# Editing a minibinder against a Streptomycetaceae NUDIX hydrolase

The target was a NUDIX hydrolase from Streptomycetaceae, possibly one domain of the full protein.

Target sequence: MTQSTDRPNVSAGAVICDEQGRVLIVDPVYKPYWNLPGGGVEAGEDPKEACRREVLEELGLDQEIGRLLVHATLSVPGREPHEYFVFDGGALTAAQQQAIRLQESELRDFRFAQPEDITDKEIPPAARRMWEAALAARAGTETIELAITP

Starting minibinder: MDFIKELAPYFPDEKDFREFLEAYEIVETSDDPEELKSARKKIDFYQLFLYVVDLKEYRKRFEQ

Co-folded model of the target and the binder:
């Protein structure tokens, strides 16, 4: 018996900020790096729907997910590409911050951070550049397209 | 450099991890600009891969 219940080559995350403009990041148990809240896109949903679902599951936040900021494609010749979608997740009120409920089976921790608060072990330079591109895109209207190969 | 080896469990394909380690070795030992450029690009790719990919689901592909 075989089955496929999701889209392992596509994932999505959201830039969600506090009132001071710091970005909400999470520490997933299955990854070596801190990350934006989000996860893999499942069958029958688009990346924005997946992002909203994952934010609700991971943090207990029913956040409105806005426009696409970054679309990244990671390709190796002869393999299917991996796609990553970064959305604008807006800002949390102080009450929403207090209401965060961490999904401890998936996440070790969360925090609000600026780039200077993060070490290369926590978020590597290439990922930090993507995060910075997403922040810059929030100020404008364009989606940043990234094509990354080894 | 010990933190690089700590990434091994997150690579589902041993060949990919070896390429990642080799790229770090090149960065530490080479004085060839083209070799350095290629190695840094490979490091960037694998760091992004580990950051982007839903590793929980990706690992299931290698469970035999």
């Amino acid at each position: 018996m075989t089955q496929s219940t999701d889209r392992p080559n596509v994932s999505a995350g959201a830039v969600i900020c506090d009132e001071q403009g710091r970005v909400l990041i999470v520490d997933p148990v299955y990854k070596p790096y801190w990350n934006l809240p989000g996860g893999g896109v499942e069958a029958g949903e688009d990346p924005k729907e997946a992002c909203r679902r994952e934010v609700l599951e991971e943090l207990g936040l029913d956040q409105e997910i806005g426009r696409l900021l970054v679309h990244a494609t990671l390709s190796v010749p002869g393999r299917e590409p991996h796609e990553y979608f970064v959305f604008d997740g807006g800002a949390l009120t102080a009450a929403q911050q207090q209401a965060i409920r961490l999904q401890e089976s998936e996440l070790r921790d969360f925090r609000f951070a600026q780039p200077e608060d993060i070490t290369d072990k926590e978020i590597p330079p290439a990922a930090r550049r993507m995060w910075e591109a997403a922040l810059a895109a929030r100020a404008g209207t364009e989606t940043i397209e990234l094509a990354i190969t080894p | 450099m010990d933190f690089i080896k700590e990434l091994a469990p997150y690579f589902p394909d041993e060949k990919d991890f070896r390429e990642f380690l080799e790229a770090y070795e090149i960065v530490e030992t080479s004085d060839d600009p083209e070799e350095l450029k290629s190695a840094r690009k490979k490091i960037d790719f694998y760091q992004l891969f580990l950051y982007v990919v839903d590793l929980k689901e990706y690992r299931k592909r290698f469970e035999q």

All structures and binding outcomes here were computed, not measured.

## Mutant 1: K41E/Y51W

Applied to the starting design, K41E/Y51W was predicted to disfavor binding. In binder helix 3, K41 had hydrogen-bonded to target T149 and rested against P150; the shorter, acidic glutamate held neither. Tryptophan kept the contacts of binder Y51 and added target L36, M130 and a hydrogen bond to the W34 backbone. Losing the lysine's contacts may have outweighed these additions.

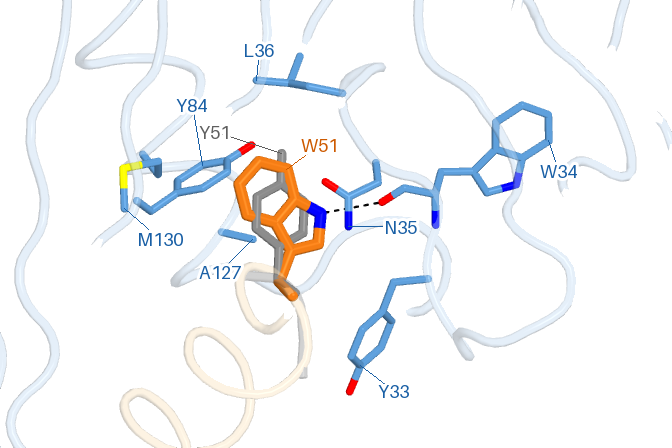
Y51W among target Y33, W34, N35, L36, Y84, A127 and M130, with the old side chain gray, the new one orange and target residues blue. These views use one predicted model apiece and draw its polar contacts as dashes; some don't hold up in repeat predictions, and the text doesn't count them.

## Mutant 2: Q47P/L50P/E57G

Q47P/L50P/E57G probably impaired binding severely, as no reliable complex could be modelled. Binder Q47 had lain against target P124, and binder L50 against target P32 and Y33, while binder E57 had no steady partner. Proline lacks the amide hydrogen that helices need, so two prolines plausibly distorted helix 3. Glycine may also have loosened helix 4.

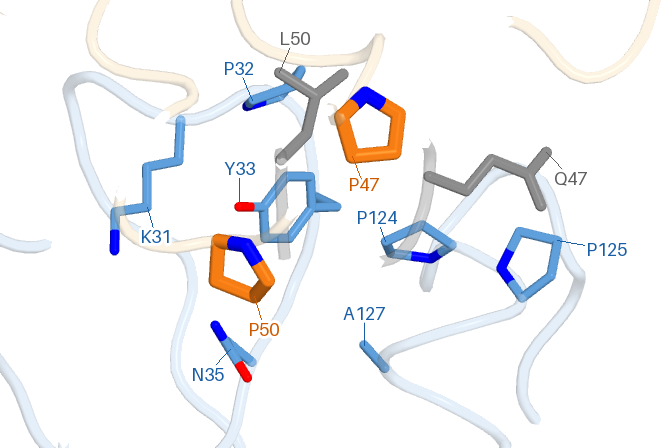
L50P and Q47P near target P32, Y33 and P124.

## Mutant 3: K42V/L48Y

With K42V/L48Y, the working design was expected to remain the better binder. Valine gave up binder K42's faint contact with target P150. Replacing binder L48 with tyrosine added target M130 and a hydrogen bond to the A126 backbone, but lost A127. Binder L50, Y51 and R61 also shed contacts, suggesting that the larger ring may have shifted the fit.

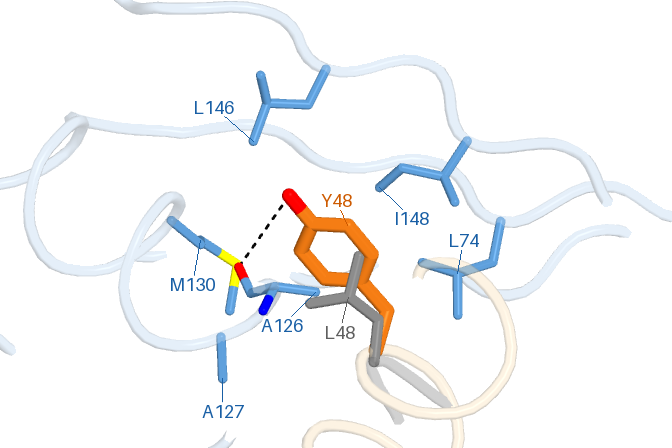
L48Y beside target A126, A127, M130 and I148.

## Mutant 4: K42A/F45S

Introduced into the working design, K42A/F45S produced a large predicted loss in binding, leaving the binder's placement uncertain. Binder K42 had only grazed the target, whereas binder F45 had covered target L74 to V76 and I148 to P150. A small, polar serine could hardly fill that largely nonpolar patch, making it the likelier cause.

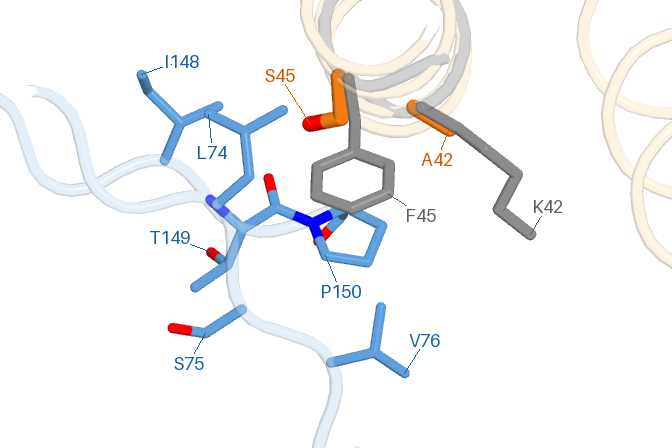
F45S and K42A, laid onto the earlier pose, near target L74, V76, I148 and P150.

## Mutant 5: D13E/L55Q

D13E/L55Q was predicted to be binding-neutral and was not kept. In a binder loop, the longer E13 turned a marginal contact with target R79 into a salt bridge. In helix 4, Q55 hydrogen-bonded to target K31, where leucine had packed. Lost hydrogen bonds from binder K41 and R61, and binder K15's approach to the like-charged target R79, may have offset these gains.

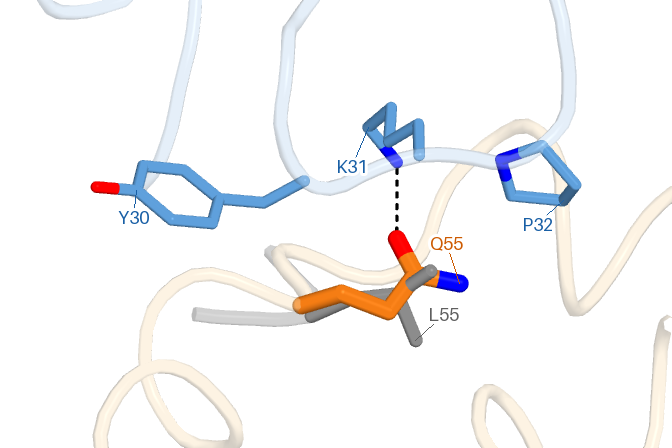
L55Q beside target Y30, K31 and P32.

## Mutant 6: D54L/L55V

D54L/L55V probably weakened binding greatly, and the model gave no dependable complex. Binder D54 had sat against target G40, and binder L55 against target K31. Aspartate often caps the start of a helix, and valine is a poor helix former, so the entry to helix 4 may have suffered.

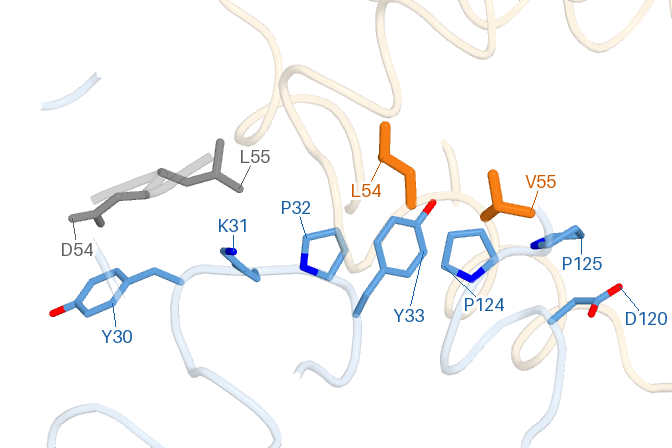
L55V and D54L, laid onto the earlier pose, with target Y30, K31, P32 and Y33.

## Mutant 7: L7R/F49H/Y58M

Against L7R/F49H/Y58M, the working design was predicted to be much the better binder. The mutant had no trustworthy placement. Binder L7, in helix 1, had packed against target P32, and binder F49 and Y58 against target H82. Adding charge and polarity to these contacts may have been costly, though the three edits could not be separated.

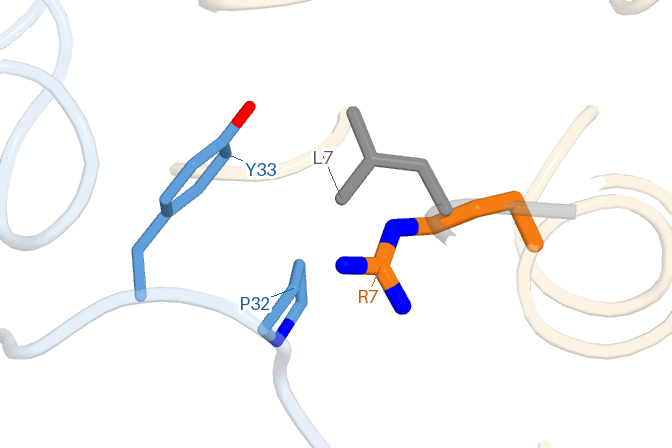
L7R, laid onto the earlier pose, near target P32 and Y33.

## Mutant 8: F3M/K42R/D54M

F3M/K42R/D54M produced a steep loss in predicted binding, with no credible bound arrangement. Binder F3 had leaned on target K121, and binder K42 had brushed target P150. Arginine preserved the charge, so it seemed the mildest edit. As in mutant 6, a nonpolar residue replaced binder D54 beside target G40, hinting that the aspartate mattered.

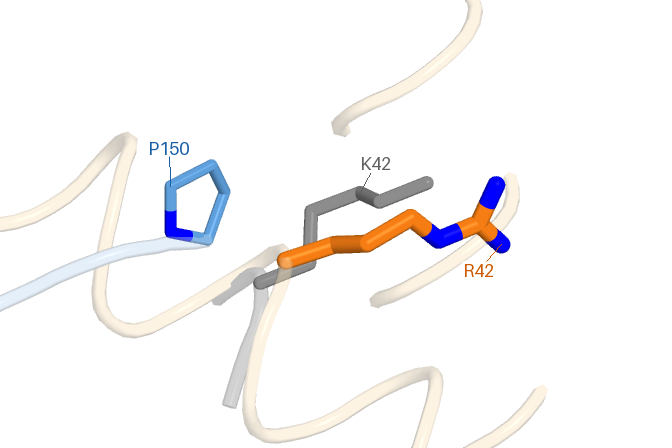
K42R, laid onto the earlier pose, near target P150.

## Mutant 9: Q47E/Y51W/K56H

Applied to the working design, Q47E/Y51W/K56H was computed to be binding-neutral and was set aside. Binder E47 still met target P124. Binder H56 stayed against target Y30 but lost the lysine's salt bridge to target E106. Binder W51 again reached target W34, L36 and M130, and now I123 as well. Tryptophan thus seemed tolerable, pointing toward K41E as the liability in mutant 1.

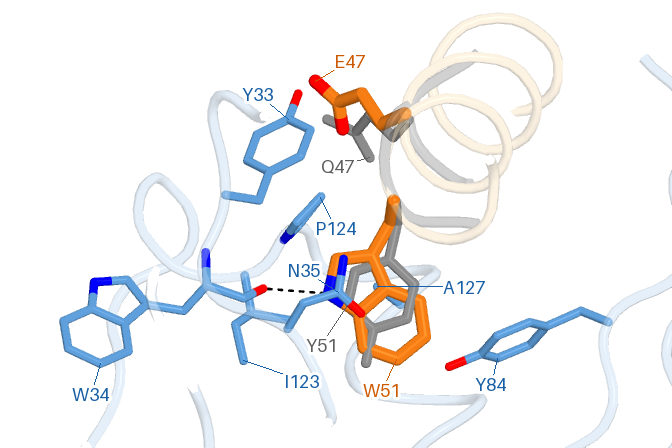
Y51W and Q47E among target Y33, W34, N35, Y84, I123, P124 and A127.

## Mutant 10: L7V/V53T/R61H

L7V/V53T/R61H probably impaired binding. Binder V7 still touched target P32, but nearby binder Y10 lost target K31 and P32, perhaps because the shorter side chain altered how helix 1 sat. Binder T53 exchanged packing on target H82 for a hydrogen bond. Binder H61 kept target P8 but lost the arginine's hydrogen bond to N9.

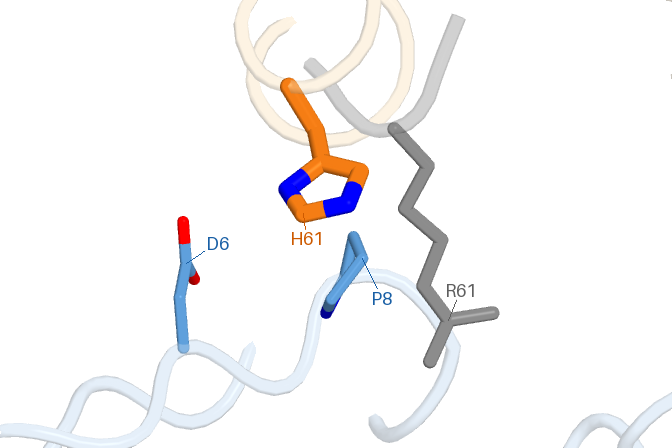
R61H near target D6 and P8, with the old binder laid onto the new pose.

## Mutant 11: D44V/F49M

D44V/F49M left the working design ahead in predicted binding. Binder D44 had formed a salt bridge with target R129 and packed on A126; uncharged valine only skimmed A126. Binder M49 gave up the phenylalanine's contact with target H82 and scarcely reached L74. The missing charge pair was one plausible cause, alongside thinner packing.

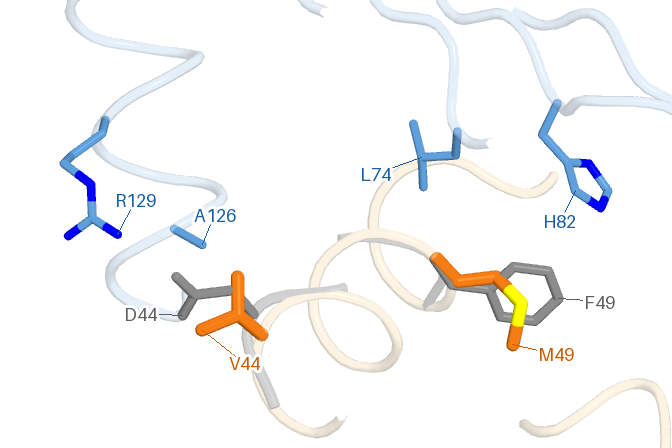
D44V and F49M with target L74, H82, A126 and R129.

## Mutant 12: Q47N/L48F/Y51H

Q47N/L48F/Y51H brought a large loss in predicted binding, and no convincing complex emerged. All three edits lay in helix 3. Asparagine shortened the side chain facing target P124, phenylalanine added bulk beside target A126 and A127, and histidine offered a smaller, more polar ring to target Y33 and Y84. As in mutant 3, a ring at binder position 48 may have fitted poorly.

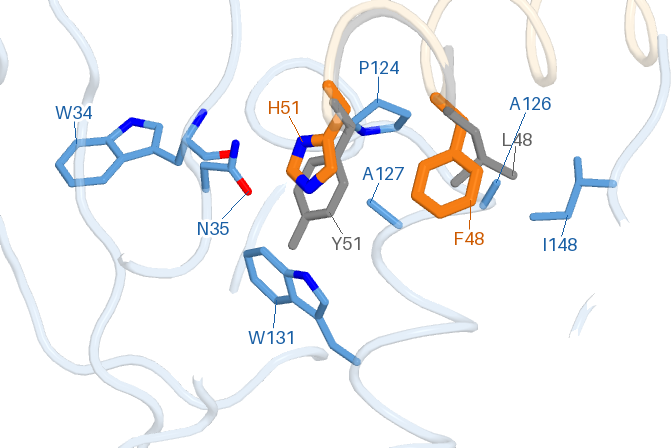
Y51H and L48F near target N35, P124, A126, A127 and I148.

## Mutant 13: L7K/D44E/V52Y

L7K/D44E/V52Y was predicted to disfavor binding strongly. Binder K7 kept target P32, added a hydrogen bond to its backbone and reached Y33. Binder E44 retained the salt bridge with target R129 but left A126. Binder Y52 extended to target M130 and I148, yet lost the valine's backbone hydrogen bond to target S11. Binder F45 also lost target I148 and T149, so the tyrosine may have crowded it.

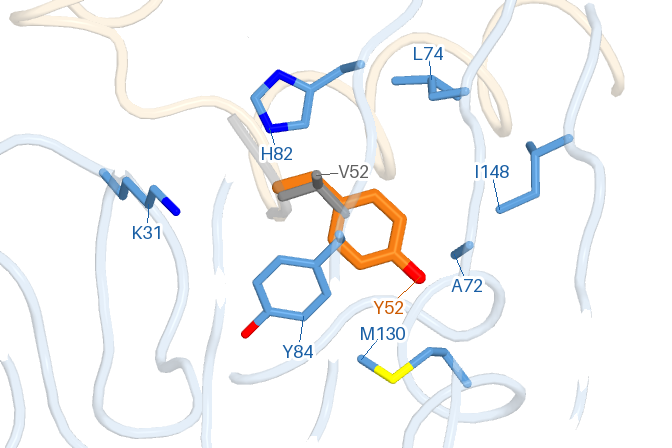
V52Y among target H82, Y84, M130 and I148.

## Mutant 14: D16Q/F45W/Y51I

D16Q/F45W/Y51I probably reduced binding sharply; the model could not place the binder reliably. Glutamine removed the helix 2 charge that had paired with target R79. Tryptophan enlarged the ring against target L74 to V76, while isoleucine removed the ring beside target Y33 and Y84. Any of these could have contributed.

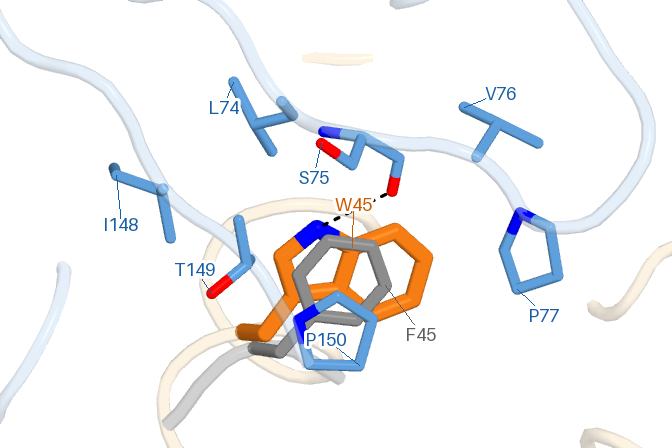
F45W near target L74, S75, V76, I148, T149 and P150.

## Mutant 15: D13F/V53M/E57R

With D13F/V53M/E57R, the working design was outperformed in predicted binding, and this mutant replaced it. Binder F13 packed against target R79, which aspartate had hardly reached. Binder M53 preserved the valine's backbone hydrogen bond to target K31 and its packing on H82. Where binder E57 had lacked a steady partner, the long arginine hydrogen-bonded to the backbones of target R7 and V41 and lay against P8. These new contacts plausibly helped, though no edit was tested alone.

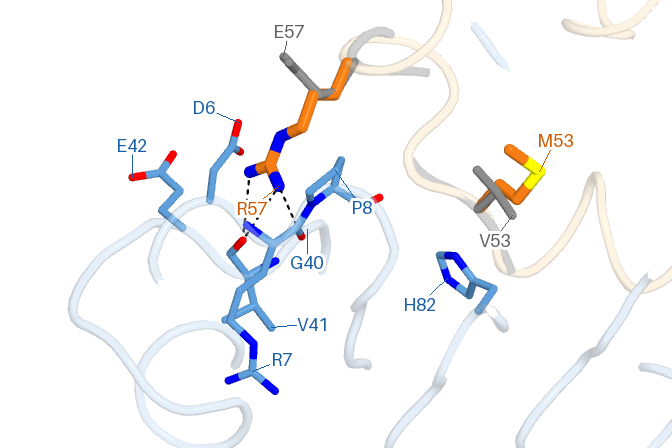
E57R and V53M with target R7, P8, V41 and H82.

## Mutant 16: E6R/F49L

Introduced into the new working design, E6R/F49L produced a predicted gain in binding and was kept. Binder E6 had made no steady contact, whereas arginine hydrogen-bonded to the target P32 backbone and packed against K121. Binder F49 had by then rested on target L74; leucine reached V76 too, perhaps fitting that nonpolar surface better. Binder R57 also gained a salt bridge with target D6, and binder Q47 a hydrogen bond to target Y33.

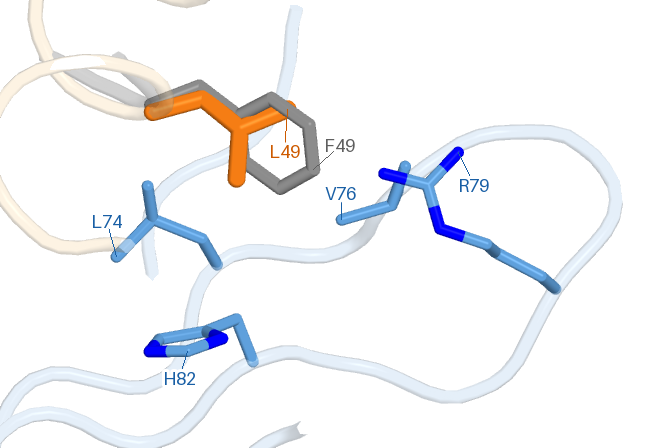
F49L beside target L74, V76, R79 and H82.

## What the predictions favored

The best design carried E6R/D13F/F49L/V53M/E57R. It was predicted to bind far better than the start, with a confidently modelled interface.

Final minibinder: MDFIKRLAPYFPFEKDFREFLEAYEIVETSDDPEELKSARKKIDFYQLLLYVMDLKRYRKRFEQ

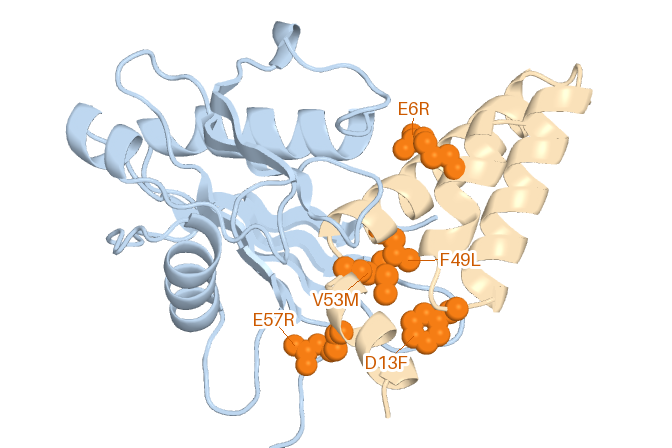
The final complex, with the target pale blue, the binder pale orange and side chains that differ from the start as orange spheres.

The predictions favored a nonpolar face on binder helix 3: F45 across target L74 to V76 and I148 to P150, leucines at 48 and 49, and a large aromatic at 51 against target Y33 and Y84. Compact binder V52 and nonpolar M53 made backbone hydrogen bonds to target S11 and K31, while binder L7 and Y10 covered target P32.

Around this core, they favored binder acids at 16 and 44 facing target R79 and R129, lysine at 41 by target T149, and aspartate at 54. The improved designs added phenylalanine at binder position 13 and arginines at 6 and 57 that reached the target backbone.

Since edits always came in groups, the cautions remained inferences. The predictions argued against prolines in binder helix 3, serine or tryptophan at 45, rings at 48 or 52, smaller residues at 51, nonpolar residues at 54, and losing the original charge at 41 or 44.